# Design review: a minibinder for a Mycobacteriaceae DNA-binding protein

The target is a DNA-binding protein from Mycobacteriaceae.

Target sequence: MTHSPEYESLKHASNRTGISVWTLREKIASGELRAYRFSDKPGAAIRVRRVDVDALFKPVIPDTIYAGQRRK

Starting binder: SRRLRYLRRFLRRMQRGFRRRGIELSPELVRSGGRFLTREALARGFSVEVFVDFARFLRREDPSLDVRILREVINNVLEEQEEEAEEEEQQQQ

Co-folded model of the target and the binder:
């Protein structure tokens, strides 16, 4: 089994998480999500780290309840 | 220049995207938006911030624009031009 890529496109992140591409763009513009690119050329691909996208999600239930529920 | 060609294509494709949805941007909005985008992109680079600010500029200048449509059209053009840039790089390798 191969690991998921550490860096992914905005489209891939959106498909994976359900967060719209435009919301991801706004998070990048606000500084909430760090973006990376390979060059300064117009249209150069923009990538984000998978873990940084996942970190946009905040728990709705307190961590102590989640920790108890993880037991299996 | 490569940067000005990118912006010219972007604006043309954006207008086309609106037209496919039955929306015609006023000539004044296209000119002011084009000046805004060109100034910001040349000064600040072709960053995500610049295109988010561009979308906000258009919405401020024409509050009748549906925000979801505006975002969708701009995003589709950005994705299309990213794919073109990737194809050009692969063909040069």

All structures and outcomes here are computed predictions, not measurements.

1. The first candidate makes R71K, Q81E and E82D in binder helix 4. R71 contacts target W22 and E26, Q81 grazes target G43, and E82 engages target A45, I46 and R47. The substitutions yield a binder predicted to grip less firmly than the start, which remains the working design. All three positions keep their partners, so their contacts do not explain the decline.

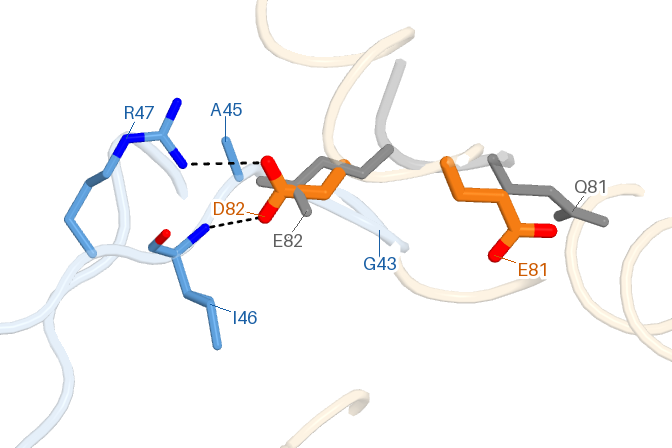
E82D and Q81E beside target G43, A45, I46 and R47, with old side chains gray, new ones orange and target residues blue. Dashes in these pictures mark polar contacts in a single prediction; the description keeps to bonds found in a majority of the models.

2. E49D shortens a helix 3 side chain that rests on target A29. According to the structural model, it decreases binding. D49 still reaches that alanine, and binder E89 gains a hydrogen bond to target S39, leaving the cause unclear.

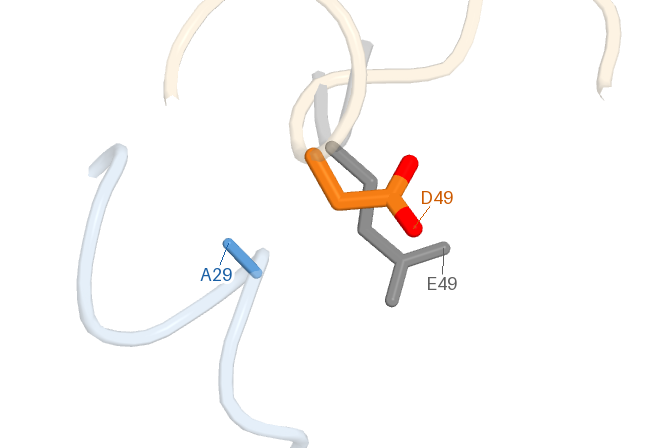
E49D beside target A29.

3. Y6P, I74H and E89L span helices 1 and 4. Y6 lies against target P42 and G43, I74 meets target W22, and E89 skims target S39 and K41. Were the binder to take on all three, the expected result would be a large loss of binding. No reliable bound arrangement emerges. Proline may disrupt helix 1, though its effect is not isolated.

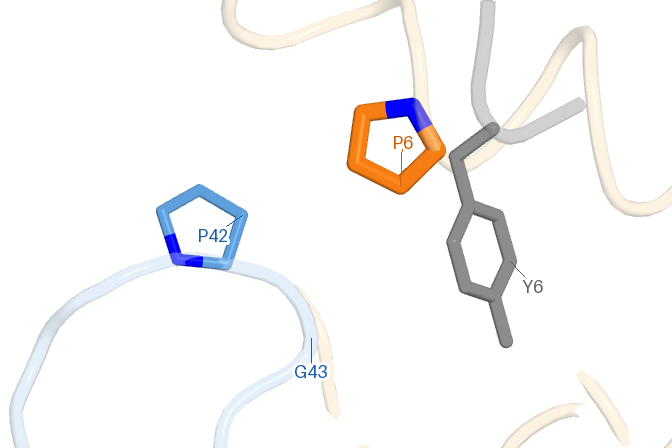
Y6P beside target P42 and G43.

4. R3E, F46V and E86L alter helix 1, a loop and helix 4, respectively. R3 and F46 touch target P42, F46 makes a backbone hydrogen bond to target R37, and E86 pairs with target R47. The predicted call is enhanced binding, and all three enter the working design. E3 and V46 still touch the proline, the hydrogen bond disappears, and L86 trades the salt bridge for packing against target F38. That hydrophobic pairing may help, but this candidate alone cannot assign credit.

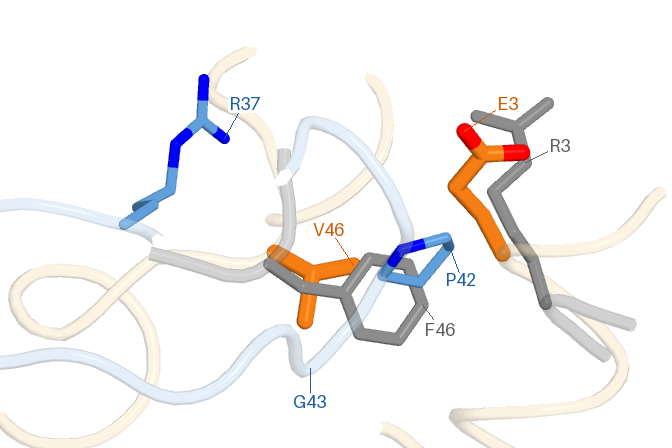
F46V and R3E beside target R37, P42 and G43.

5. Y6N replaces the helix 1 ring that covers target P42 and G43. Relative to the working design, it makes a much poorer predicted binder. N6 only brushes the proline, and binder V46 loses contact with it. A small amide probably cannot supply the broad surface that tyrosine lays against this target loop.

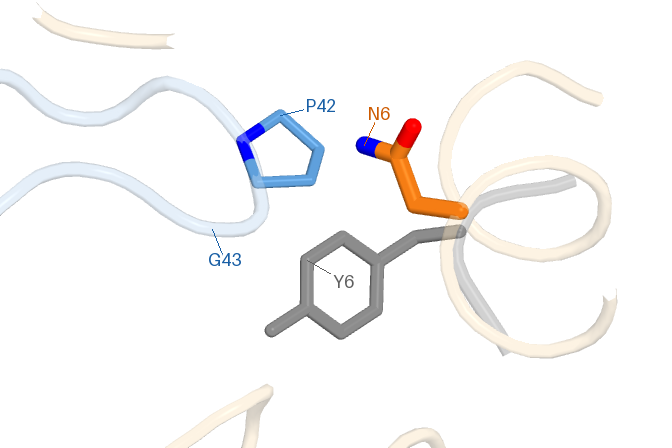
Y6N beside target P42 and G43.

6. V46Y changes the loop residue touching target P42, while R71K changes the helix 4 residue contacting target W22 and E26. Bearing both, the binder is predicted to bind less strongly. Y46 keeps the proline contact and recovers the backbone hydrogen bond to target R37, but K71 lacks the salt bridge to target E26. Either the added bulk or the lost charge pair could be responsible.

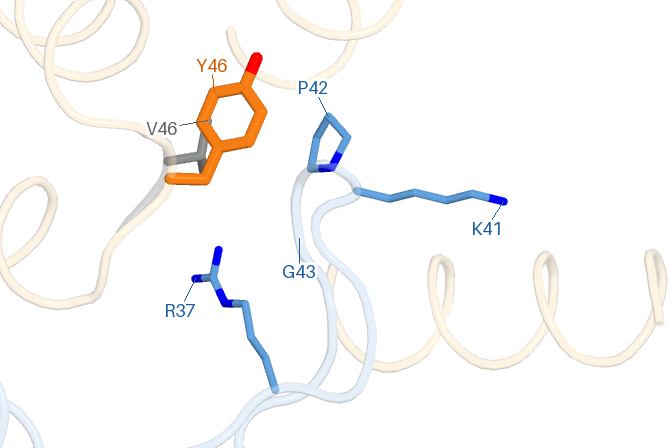
V46Y beside target R37, K41, P42 and G43.

7. N75S and E82D shorten two helix 4 residues. In the working design, N75 touches target V21 and hydrogen-bonds to target R25, while E82 meets only target A45. The pair yields a binder predicted to grip more firmly, and both are kept. S75 gives up its hydrogen bond, whereas D82 adds one to the backbone of target I46 and a salt bridge to target R47. Binder E79 also bonds to the backbone of target K11. Together, the shorter side chains may seat the helix better.

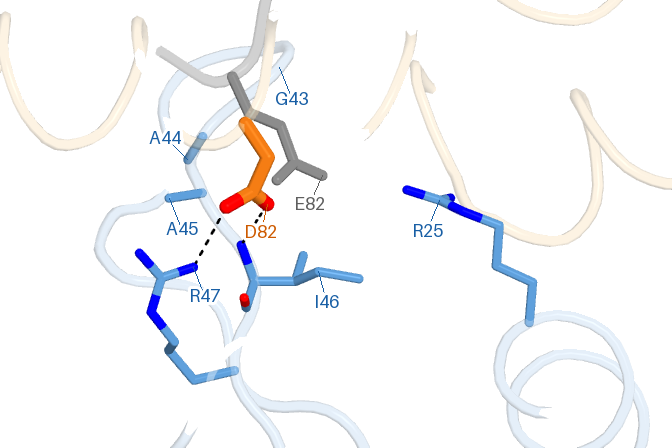
E82D beside target R25, G43, A44, A45, I46 and R47.

8. E89I replaces a glutamate late in helix 4 that leans on target F38 and hydrogen-bonds to target S39. According to the model, it sharply decreases binding. I89 keeps the packing, but its side chain cannot hydrogen-bond. Distant contacts with target K11, V21 and W22 also vanish, suggesting that the polar link helps position the whole binder.

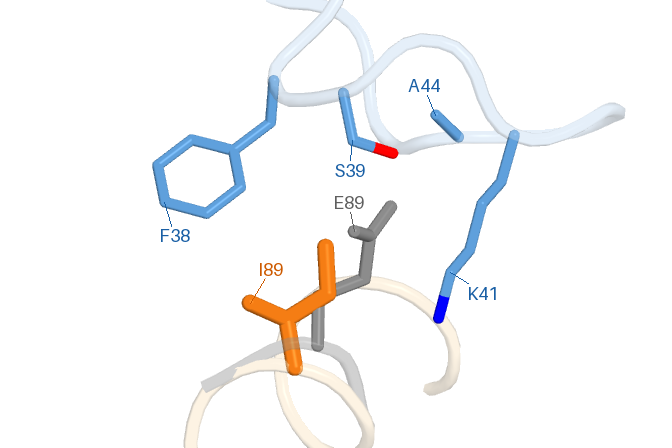
E89I beside target F38, S39, K41 and A44.

9. L86E restores the starting residue where helix 4 meets target F38 and A45. Were the binder to adopt it, the result would be a large predicted loss. E86 still touches the phenylalanine and regains its salt bridge to target R47, yet contacts elsewhere with target V21, W22 and G43 lapse. This patch appears to reward hydrophobic packing more than another charge pair.

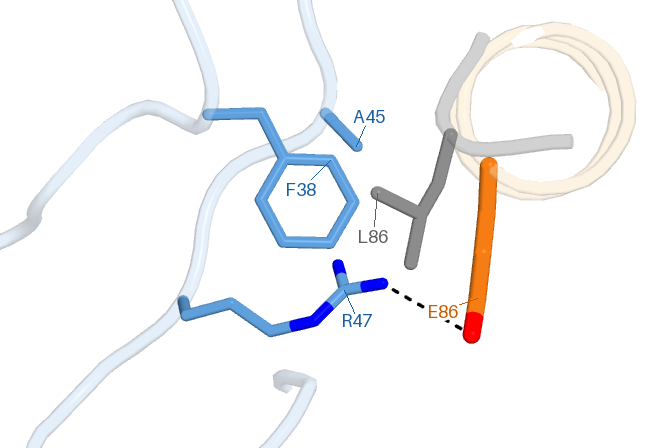
L86E beside target F38, A45 and R47.

10. Y6D puts an acid in helix 1, where tyrosine now rests on target G43 alone. The prediction is reduced binding. D6 finds no lasting partner, and binder V46 and A85 lose their contacts with target G43 and A44. As with asparagine, the missing ring is the likely cause.

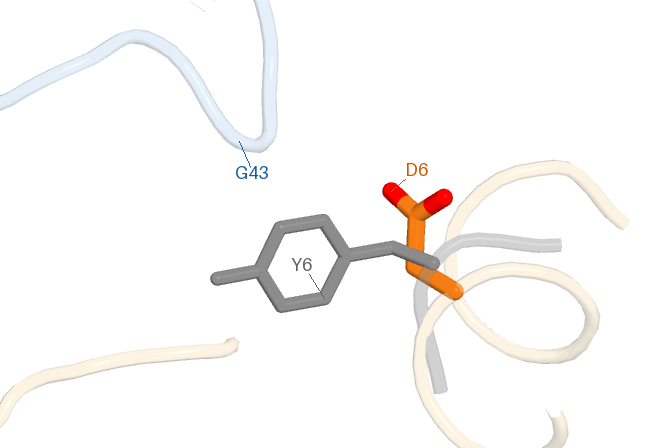
Y6D beside target G43.

11. A55L in helix 3 accompanies A85T and E89S in helix 4. The alanines touch target W22 and A44, respectively, and E89 engages target F38 and S39. Relative to the working design, this is a far poorer binder in the model. All three retain their packing, but S89 misses the hydrogen bond. The same distant contacts disappear as with E89I, which implicates position 89 without clearing the other substitutions.

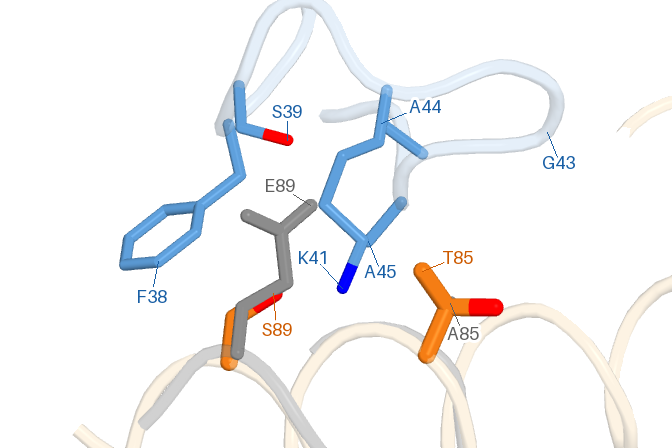
A85T and E89S beside target F38, S39, K41, G43, A44 and A45.

12. V52Y in helix 3 joins R71F and E89R in helix 4. V52 touches target W22 and R25, R71 shares that tryptophan, and E89 contacts target F38 and S39. Bearing these substitutions, the binder is expected to bind far less strongly. Its placement becomes uncertain, so no new contacts can be trusted. Crowding by two added rings and the charge reversal are both possible causes.

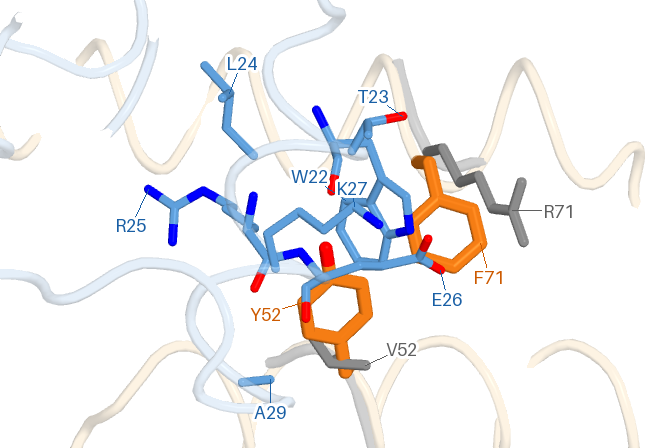
V52Y and R71F, overlaid on the working design's pose, near target W22, R25, E26 and A29.

13. L78M and A85M change helix 4 residues lying against target R25 and A44, respectively. They yield a binder predicted to grip much less firmly. Both contacts persist and M85 also reaches target G43, but contacts elsewhere with target K11, V21 and W22 are lost. Extra bulk at position 85 may displace the helix, although M78 could contribute.

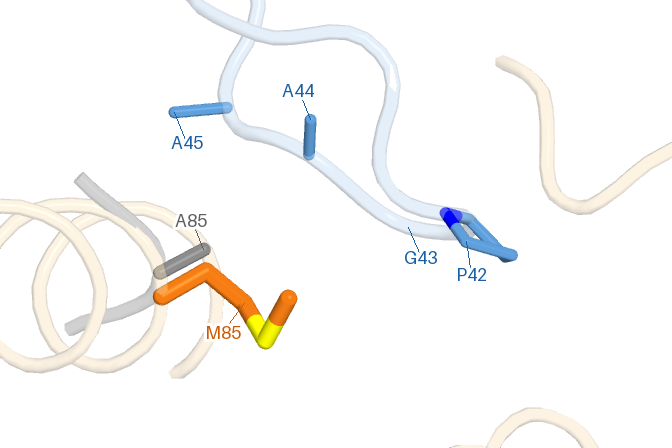
A85M beside target P42, G43, A44 and A45.

14. R2V, F51R and D82S fall in helices 1, 3 and 4. R2 touches target P42 and the similarly charged K41, F51 grazes target W22, and D82 engages target A45, I46 and R47. According to the model, the combination greatly decreases binding. No dependable complex emerges. Serine cannot replace the aspartate's salt bridge, and F51R might disturb the fold, but neither explanation is tested separately.

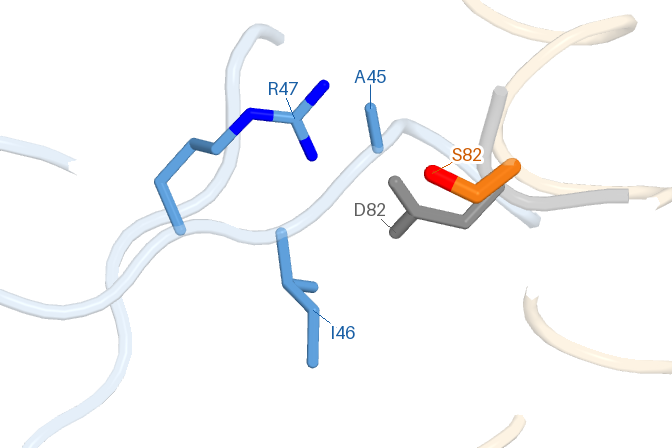
D82S, overlaid on the working design's pose, near target A45, I46 and R47.

15. V52L lengthens the helix 3 residue that sits against target W22 and R25. Were the binder to take it on, the predicted result would be improved binding, so it joins the working design. L52 keeps both partners and adds target E26, while binder E79 exchanges a salt bridge with target R25 for contact with target L10. Leucine probably fills the space against the target helix more completely.

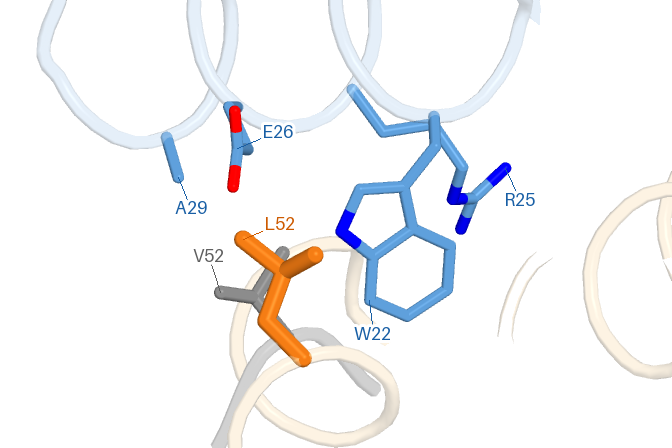
V52L beside target W22, R25, E26 and A29.

16. S75D and L86E add two acids to helix 4, where S75 touches target V21 and L86 covers target F38 and A45. The predicted call is greatly reduced binding. D75 gains a salt bridge to target R25 and a hydrogen bond to the backbone of target W22, while E86 swaps its packing for a salt bridge to target R47. L86E is costly alone and may explain the result, leaving the effect of S75D unresolved.

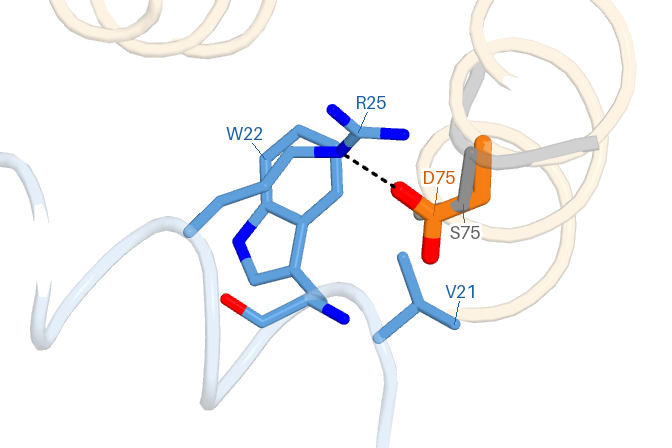
S75D beside target V21, W22 and R25.

17. Y6G, L52V and D82E alter helices 1, 3 and 4. Y6 touches target G43; L52 meets target W22, R25 and E26; and D82 engages target A45, I46 and R47. Relative to the working design, they make a far poorer predicted binder. G6 has no stable contact, V52 leaves the tryptophan and reaches target A29, and E82 loses both polar links. Each loss plausibly contributes.

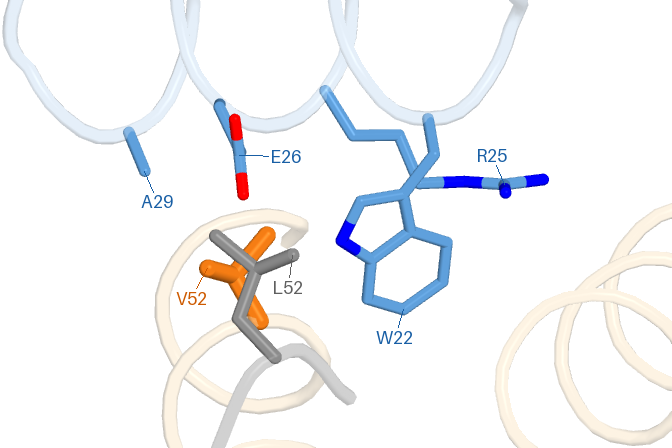
L52V beside target W22, R25, E26 and A29.

The best design is candidate 15, which carries R3E, F46V, V52L, N75S, E82D and E86L. Its interface is modelled with confidence, and its predicted binding is far better than that of the start.

Final binder: SRELRYLRRFLRRMQRGFRRRGIELSPELVRSGGRFLTREALARGVSVEVFLDFARFLRREDPSLDVRILREVISNVLEEQDEEALEEEQQQQ

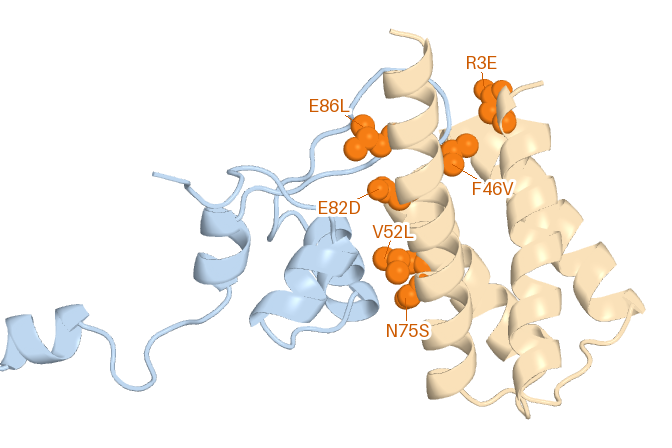
The final complex, with the target pale blue, the binder pale orange and side chains that differ from the start as orange spheres.

The predictions favor a binder that covers both the target helix around W22 and the target loop from F38 to R47. Against the helix, they prefer leucine to valine at binder position 52 and glutamate to aspartate at 49, amid packing from binder V48, A55, R71, I74 and L78.

Along the loop, they favor tyrosine's broad ring at binder position 6 against target G43, a hydrophobic leucine at 86 against target F38, and a glutamate at 89 that reaches target S39. Aspartate at 82 links to target I46 and R47, although its benefit appears only together with serine at 75. Binder E3 and V46 likewise have support only as part of a combination.

The predictions argue against small polar residues at binder position 6, losing the hydrogen bond at 89, and trading leucine at 86 for a salt bridge. Enlarging the alanines at 55 and 85, or adding rings at 52 and 71, also looks risky, though that evidence comes only from combined substitutions.